# AlpA family phage regulatory protein: how replacements in a nanobody changed its predicted binding

The target is an AlpA family phage regulatory protein from Betaproteobacteria.

Target sequence: MAQRINQGAIPDALKNFDTLPDAANVRDKVVAGLFGCSVPTVWRMAKDGRLPRPRKLSERVTAWNVGQLRAALRAAG

Starting nanobody sequence: DVQLQASGGGSVQAGGSLRLSCVASQNVSGFYVTGWYRQVPGSQRERVALIVGGTPYYAGSVEGRFTISRDNAKNSIYLQMNNLKPEDSAVYYCRALDETEYWGQGTQVTVSS

The two are predicted to dock like this:
């Protein structure tokens, strides 16, 4: 049986991920949506090396490189 | 609400093929991410193949053997699995994401050597 999960608004960067340049950066909710896991799981996997590490773009903004995320979507299975 | 129904699993010998289907109760063209995941009991769910926008992505372990596709006319997402190996044995779950995330109930794939 299919199970619906209400996540609220979907980030624009997730909706348009296919058109983002590799140099772009996206936040944790986009990563969670791409990989099908929770936001806490995204941070845990980044810390233990199963996902690319994010970088701090400013004091309040930490984000993931789109090109690295595309490589991770193709890597290791 | 969108319902996803996964089917097409079964038992097959190593080297064989299966085609999984995931039928959505509503139009699949509106999903931003669609894909297939698999899980062996006692392990974390593993990503197999996704379509993000119009671009397919495959886990390294299945690349060259599996093909993901969408058929908007049939409201379906497919996974063609060729050259199956015993390590491909798992329950396969389809996923679709629009404003909400939807998961199918799974279909069992068993590959014997």
């Amino acid at each position: 049986m299919a199970q619906r999960i209400n996540q609220g608004a979907i980030p624009d960067a997730l909706k348009n991920f296919d058109t983002l340049p590799d140099a772009a950066n996206v936040r944790d909710k986009v990563v969670a949506g791409l990989f099908g896991c929770s936001v806490p799981t995204v941070w845990r996997m980044a810390k233990d090396g199963r996902l690319p590490r994010p970088r701090k773009l400013s004091e309040r903004v930490t984000a993931w490189n789109v090109g690295q995320l595309r490589a991770a979507l193709r890597a290791a299975g | 609400d969108v319902q996803l129904q996964a089917s097409g699993g079964g038992s097959v010998q190593a080297g064989g093929s299966l085609r999984l289907s995931c039928v959505a109760s509503q139009n699949v063209s509106g999903f931003y991410v669609t894909g297939w995941y698999r899980q062996v009991p006692g392990s974390q769910r593993e990503r197999v193949a996704l379509i993000v926008g119009g671009t397919p992505y495959y886990a390294g372990s299945v690349e060259g053997r599996f093909t993901i596709s969408r058929d908007n006319a049939k409201n379906s997402i497919y996974l063609q699995m060729n050259n199956l190996k015993p390590e491909d044995s798992a329950v396969y779950y389809c996923r679709a994401l629009d404003e909400t995330e939807y998961w199918g109930q799974g279909t069992q794939v068993t590959v014997s050597s």

All structures and outcomes here were computed by a structure prediction model, and no experiment has confirmed any of them.

## Y32L

Residues are numbered sequentially along each chain as shown. The starting design served as the first baseline. Its Tyr32, in CDR1 of the binder, rested against Ile10 and Lys15 of the target. The replacement put leucine there.

As a result of Y32L, predicted affinity decreased, and the baseline stayed as it was. Leu32 still touched Ile10 and Lys15, but changes appeared in CDR3: Leu97 lost its contact with the target's Leu14, and Glu99 lost its salt bridge with Lys15. Leucine is greasy but has no aromatic ring, which may be part of the reason.

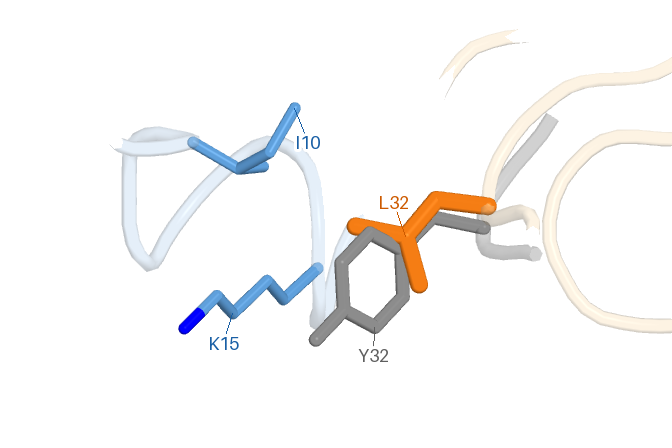
Close-up of Y32L with target residues Ile10 and Lys15; the old side chain is gray, the new one orange and the target's residues blue. Only one of the repeated predictions is pictured each time, with dashes for its possible hydrogen bonds; the text counts only contacts that most of the models share.

## G54R

Gly54, in CDR2, used its backbone to hydrogen-bond with the target's Asp18. The replacement gave this position a long, positively charged side chain.

The verdict on G54R was essentially unchanged predicted binding, so the baseline was kept. Arg54 made the same backbone hydrogen bond to Asp18. That contact does not depend on the side chain, which probably explains why so large a change mattered so little.

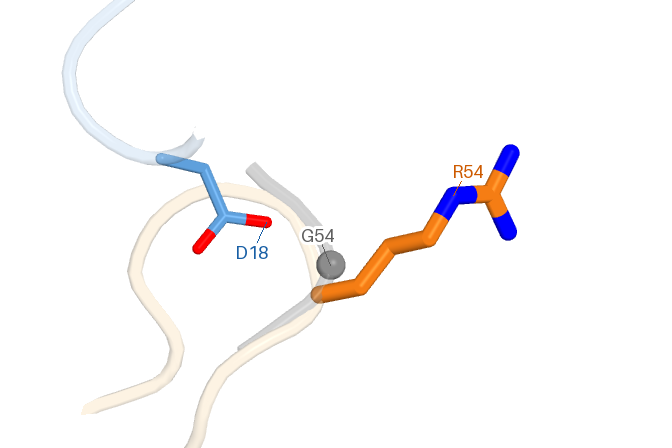
Close-up of G54R with target residue Asp18.

## Y32N + T55V + Y57W + Y58E

This design changed one CDR1 residue and three in CDR2. Tyr32 lay against the target's Ile10 and Lys15. Thr55 hydrogen-bonded with Asp18. Tyr57 hydrogen-bonded with Arg70 and sat against Arg70, Leu73 and Arg74, while its neighbor Tyr58 made only light contact with Leu73 and Arg74.

The binder bearing Y32N + T55V + Y57W + Y58E was predicted to engage the target far less tightly than the baseline did, and none of the four was carried forward. The model gave no reliable placement, so the new contacts cannot be read. Valine's side chain cannot hydrogen-bond as threonine's can, which may have contributed, but the design does not separate the four effects.

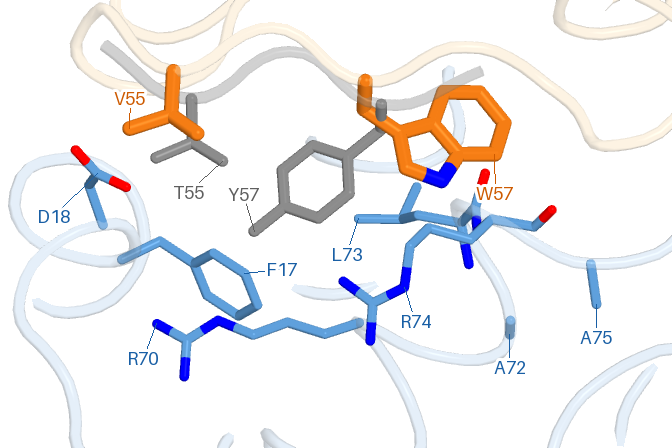
Close-up of Y57W and T55V, with the variant laid onto the earlier design's pose, near target residues Phe17, Asp18, Arg70, Ala72, Leu73, Arg74 and Ala75.

## Y57S

Here Tyr57 was changed alone. In the baseline it hydrogen-bonded with the target's Arg70 and covered parts of Arg70, Leu73 and Arg74.

As a result of Y57S, predicted affinity decreased sharply, and the baseline stood. The model could not settle on a trustworthy pose. Serine keeps a hydroxyl but is far smaller and has no ring, so the likely loss is the broad surface that tyrosine offered to this part of the target.

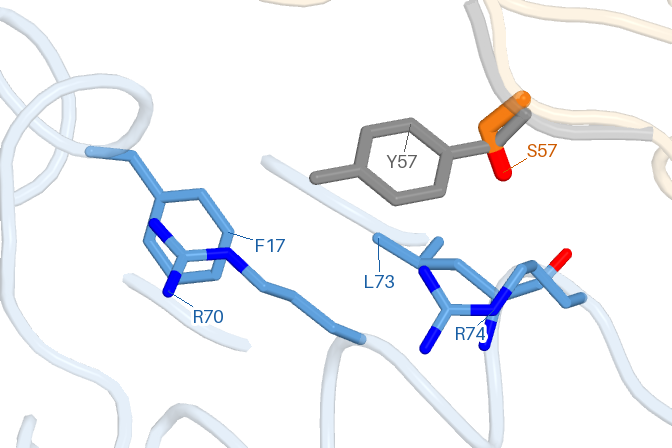
Close-up of Y57S, with the variant laid onto the earlier design's pose, near target residues Phe17, Arg70, Leu73 and Arg74.

## V33I + G54R + D98G + E99Q

Val33, in CDR1, lightly touched the target's Leu14 and Gly33. Gly54 made its backbone hydrogen bond to Asp18. In CDR3, Asp98 grazed Ile10, while Glu99 lay against Ile10 and formed a salt bridge with Lys15.

The verdict on V33I + G54R + D98G + E99Q was improved predicted binding, and the design became the new baseline with all four replacements. Ile33 now sat against Leu34, and Arg54 kept the backbone hydrogen bond to Asp18. Gly98 and Gln99 touched Ile10 only lightly, and the salt bridge with Lys15 was gone. The larger greasy side chain beside Leu34 may have helped, but the gain belongs to the group. G54R alone had made no real difference.

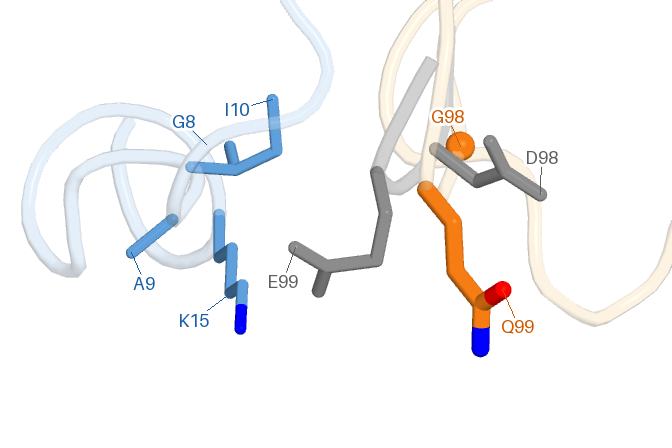
Close-up of E99Q and D98G with target residues Gly8, Ala9, Ile10 and Lys15.

## V52N + Y57V + G98L + E101S

In the new baseline, Val52 of CDR2 nestled against the target's Phe17 and Leu34, and Tyr57 covered Arg70, Leu73 and Arg74. In CDR3, Gly98 brushed Ile10 and Glu101 made slight contact with Gln3, Ile5 and Gly36.

The binder bearing V52N + Y57V + G98L + E101S was predicted to engage the target much less tightly than the baseline, which was retained. No dependable pose emerged. Asparagine is polar where valine had met two greasy residues, a plausible source of trouble, though any of the four could have contributed.

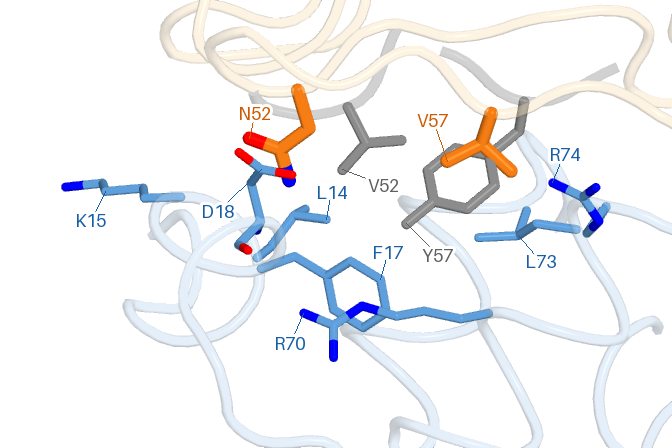
Close-up of V52N and Y57V with target residues Leu14, Lys15, Phe17, Asp18, Arg70, Leu73 and Arg74.

## E101D

Glu101, in CDR3, had slight contact with the target's Gln3, Ile5 and Gly36. Aspartate carries the same charge on a shorter side chain.

As a result of E101D, predicted affinity increased, and the replacement was carried into the new baseline. Asp101 made similarly slight contact, now with Ala2, Ile5 and Gly36. The shorter side chain may fit better here, but contacts this light do not really explain the gain.

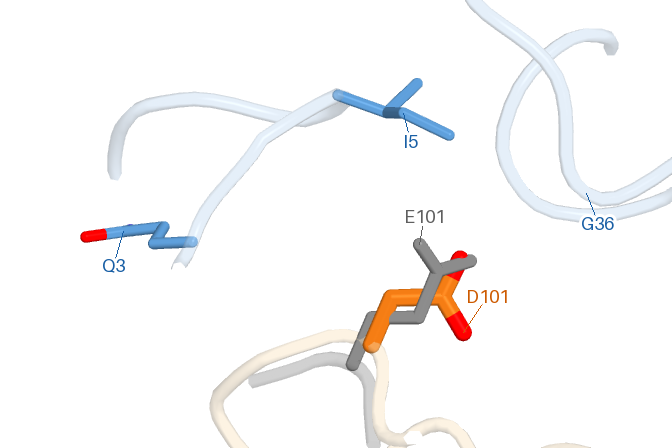
Close-up of E101D with target residues Gln3, Ile5 and Gly36.

## Y32W

Tyr32 now rested against the target's Lys15. This replacement exchanged one aromatic side chain for a larger one.

The verdict on Y32W was strongly reduced predicted binding, and tyrosine stayed in the baseline. Trp32 held no lasting contact with the target, and the binder moved to a different pose. Tryptophan's extra bulk may not be tolerated here, so an aromatic ring by itself does not appear to be enough.

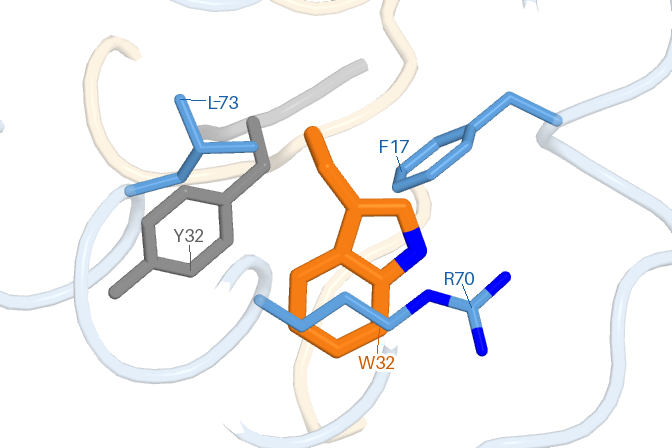
Close-up of Y32W, with the old binder laid onto the new pose, near target residues Phe17, Arg70 and Leu73.

## Y32Q + G53N + Y57L + A59V

Tyr32 touched the target's Lys15, and Gly53 of CDR2 lightly met Asp18. Tyr57 lay over Arg70, Leu73 and Arg74. Ala59, also in CDR2, skimmed Leu73, Arg74, Ala76 and Gly77.

The binder bearing Y32Q + G53N + Y57L + A59V was predicted to engage the target far less tightly than the baseline, which did not change. Its pose was too uncertain to interpret. Two aromatic rings were lost at once, which may have mattered, but the shares of the individual replacements are unknown.

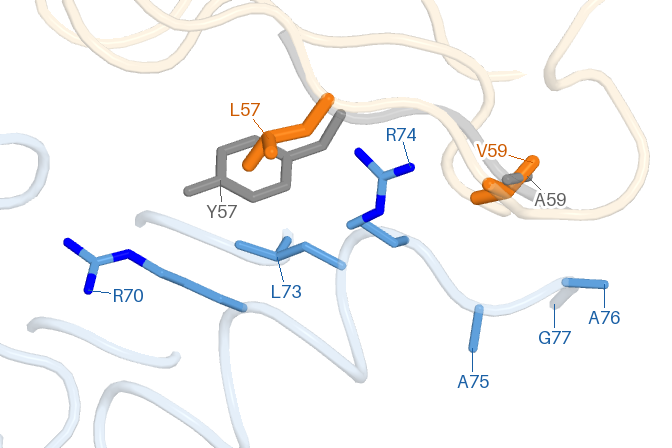
Close-up of Y57L and A59V with target residues Arg70, Leu73, Arg74, Ala75, Ala76 and Gly77.

## L97F

Leu97, in CDR3, lay against the target's Leu14. Phenylalanine is also greasy, but larger and aromatic.

As a result of L97F, predicted affinity decreased, and leucine was kept. Phe97 still touched Leu14, so the listed contact does not explain the drop. The bigger ring may simply fit less well.

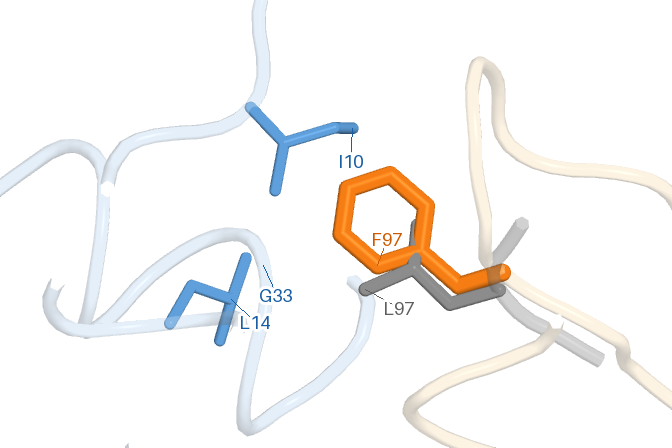
Close-up of L97F with target residues Ile10, Leu14 and Gly33.

## Y32W + I33K + G53F + T55G

Tyr32 touched the target's Lys15 and Ile33 sat against Leu34. In CDR2, Gly53 lightly met Asp18, and Thr55 hydrogen-bonded with it.

The verdict on Y32W + I33K + G53F + T55G was severely reduced predicted binding, and the baseline held. The model offered no convincing pose. I33K swaps a greasy side chain beside Leu34 for a charged one, a likely handicap. Y32W had already scored poorly alone, so the other effects cannot be separated.

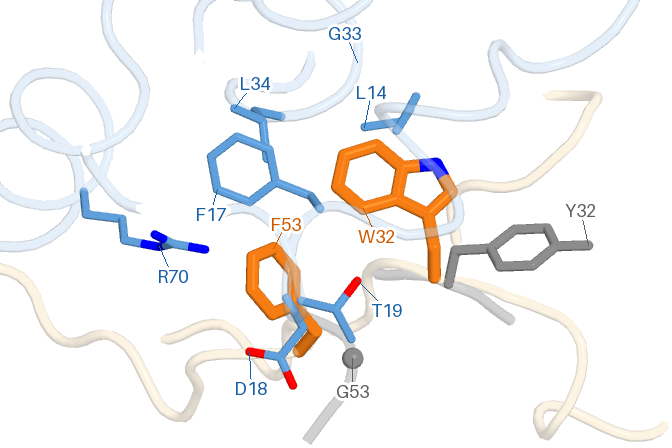
Close-up of Y32W and G53F, with the variant laid onto the earlier design's pose, near target residues Leu14, Phe17, Asp18, Thr19, Gly33, Leu34 and Arg70.

## Y32W + R54G + Q99E + T100S

Tyr32 leaned on the target's Lys15, Arg54 made its backbone hydrogen bond to Asp18, and Gln99 lightly touched Ile10. Thr100, in CDR3, had no steady contact with the target. R54G and Q99E brought back the starting residues.

The binder bearing Y32W + R54G + Q99E + T100S was predicted to engage the target far less tightly than the baseline, and nothing was carried forward. Yet Trp32 touched Ile10 and Lys15, Gly54 kept the backbone hydrogen bond, Glu99 lightly met Gln7 and Ile10, and Ser100 reached Arg4. Elsewhere, Asp1 gained a salt bridge with Arg4, and Leu97 a contact with Ile5. These contacts do not explain the result, though it agrees with the poor showing of Y32W alone.

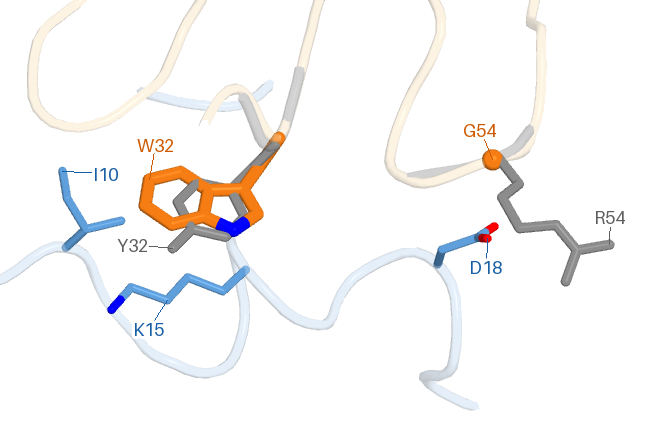
Close-up of Y32W and R54G with target residues Ile10, Lys15 and Asp18.

## G53N + Y57L + Y58F + Y102L

Gly53 lightly met the target's Asp18, Tyr57 covered Arg70, Leu73 and Arg74, and Tyr58 brushed Leu73 and Arg74. Tyr102, in CDR3, had no steady target contact.

As a result of G53N + Y57L + Y58F + Y102L, predicted affinity fell steeply, and the baseline remained. Again the pose could not be trusted. Leucine at position 57 lacks tyrosine's ring and hydroxyl, a probable weakness, but the loss belongs to the combination.

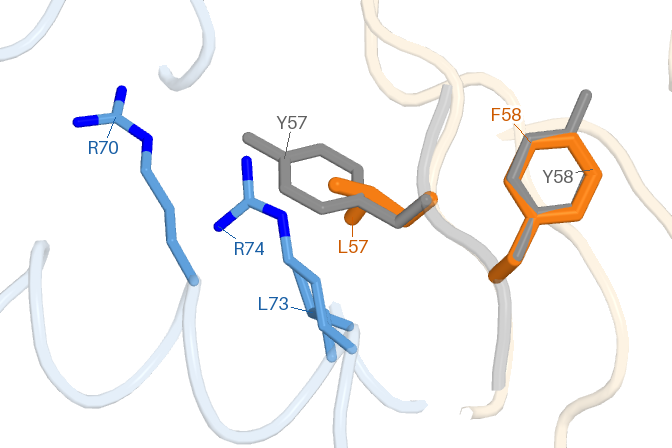
Close-up of Y57L and Y58F, with the variant laid onto the earlier design's pose, near target residues Arg70, Leu73 and Arg74.

## R95K

Arg95, at the start of CDR3, used its side chain to hydrogen-bond with the target backbone at Gly33 and Leu34. Lysine keeps the positive charge but has a different head group.

The verdict on R95K was greatly reduced predicted binding, and arginine stayed. Lys95 only grazed Gly36. Two framework side chains also lost hydrogen bonds to the target backbone: Tyr37 to Phe35, and Arg47 to Ala72. Positive charge alone evidently did not replace arginine's hydrogen bonding in the model.

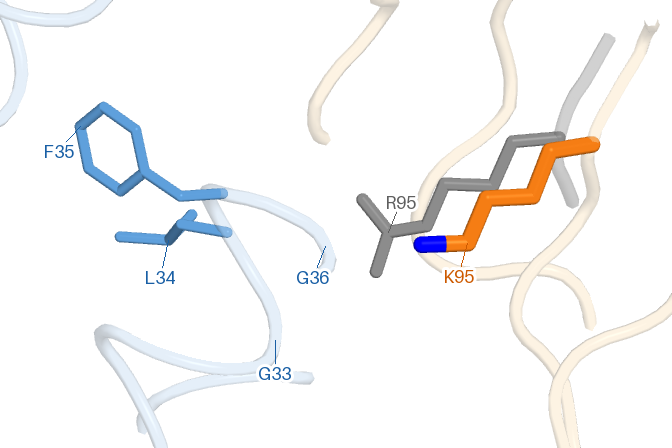
Close-up of R95K with target residues Gly33, Leu34, Phe35 and Gly36.

## Y32Q

Tyr32, still in contact with the target's Lys15, was replaced alone by glutamine, which is polar and uncharged.

The binder bearing Y32Q was predicted to engage the target far less tightly than the baseline, which kept its tyrosine. Gln32 still touched Lys15, so contact alone does not account for the loss. The missing aromatic ring is a likely factor.

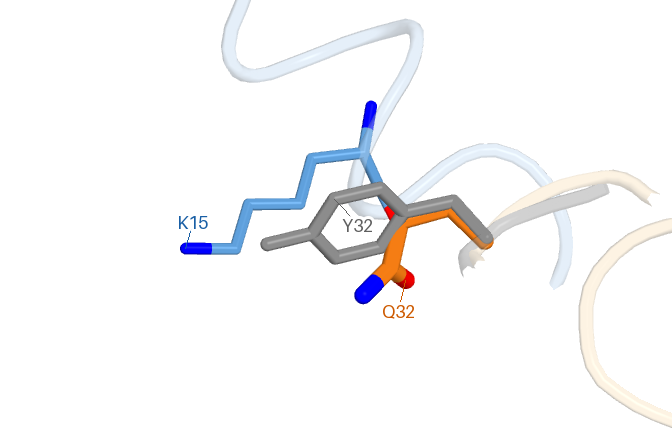
Close-up of Y32Q with target residue Lys15.

## Y58E

Tyr58, in CDR2, lightly touched the target's Leu73 and Arg74. The replacement introduced a negative charge.

As a result of Y58E, predicted affinity increased, and the design became the new baseline. Glu58 touched the same two residues just as lightly. A negative charge near Arg74 may be favorable, although no salt bridge was seen.

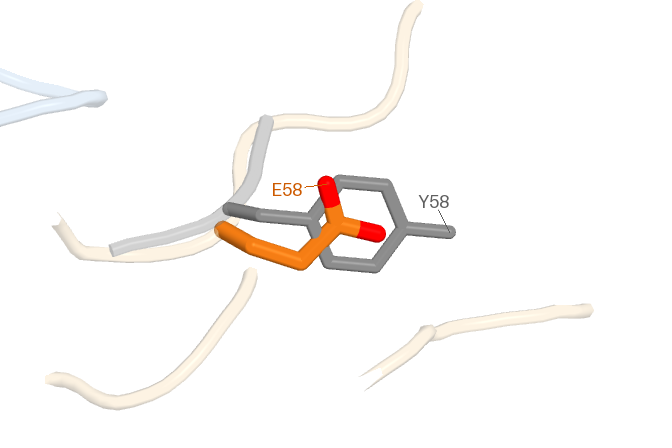
Close-up of Y58E, with no target residue close enough to be drawn.

## V52Y

Val52, in CDR2, sat against the target's Phe17 and Leu34. Tyrosine is much larger and carries a hydroxyl.

The verdict on V52Y was drastically reduced predicted binding, and valine was retained. The model found no reliable pose. Tyrosine is probably too bulky for a place that suited a small, greasy side chain.

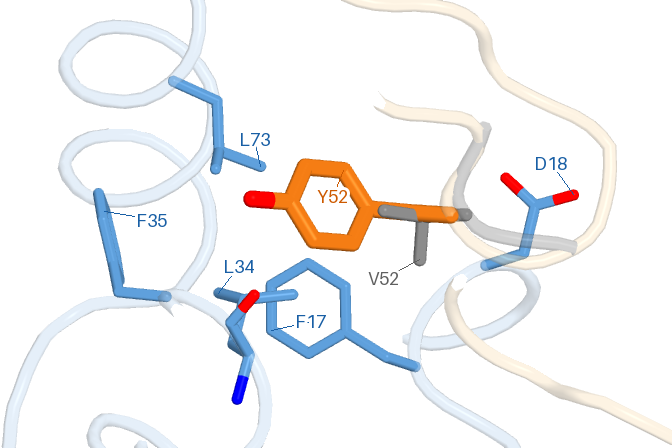
Close-up of V52Y, with the variant laid onto the earlier design's pose, near target residues Phe17, Asp18, Leu34, Phe35 and Leu73.

## The final design

The best design was therefore the baseline that carried V33I + G54R + D98G + E99Q + E101D + Y58E. Its predicted binding was far better than the starting design's, and its modelled interface was confident.

Final nanobody sequence: DVQLQASGGGSVQAGGSLRLSCVASQNVSGFYITGWYRQVPGSQRERVALIVGRTPYEAGSVEGRFTISRDNAKNSIYLQMNNLKPEDSAVYYCRALGQTDYWGQGTQVTVSS

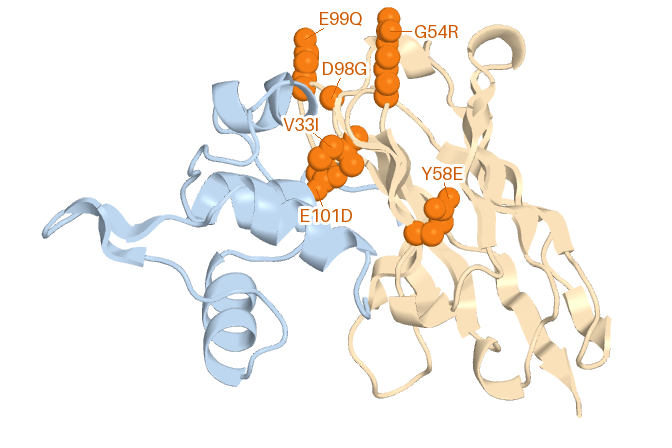
The whole final complex, with the target pale blue, the binder pale orange and the side chains that differ from the start shown as orange spheres.

## What this target wants from a binder

The predictions favor tyrosine at position 32, against the target's Lys15. Leucine, tryptophan and glutamine each did worse there alone, even when contact with Lys15 survived. They also favor tyrosine at 57, facing Arg70, Leu73 and Arg74. Serine failed there alone, while tryptophan, valine and leucine appeared only in losing combinations.

Beside Phe17 and Leu34, position 52 appears to need a small, greasy side chain: tyrosine failed alone, and asparagine failed in company. Leucine at 97, against Leu14, was preferred to phenylalanine. Isoleucine at 33 suits nearby Leu34, though its benefit was never isolated. Arginine at 95 looks essential for hydrogen bonds to the target backbone, since lysine was a poor substitute. Threonine at 55, which hydrogen-bonds with Asp18, seems worth keeping, but was only changed alongside other residues.

At the lightly touching positions, aspartate at 101 and glutamate at 58 each helped alone. Position 54 tolerated arginine, as its hydrogen bond comes from the backbone. The salt bridge from Glu99 to Lys15 was dispensable within the group that removed it.

The predictions therefore advise against shrinking Tyr57, enlarging Val52, or trading Tyr32 or Arg95 for a superficially similar residue. Framework residues Tyr37 and Arg47 also hydrogen-bond to the target backbone in the final model. They were never varied, so keeping them is a reasonable precaution rather than a tested lesson.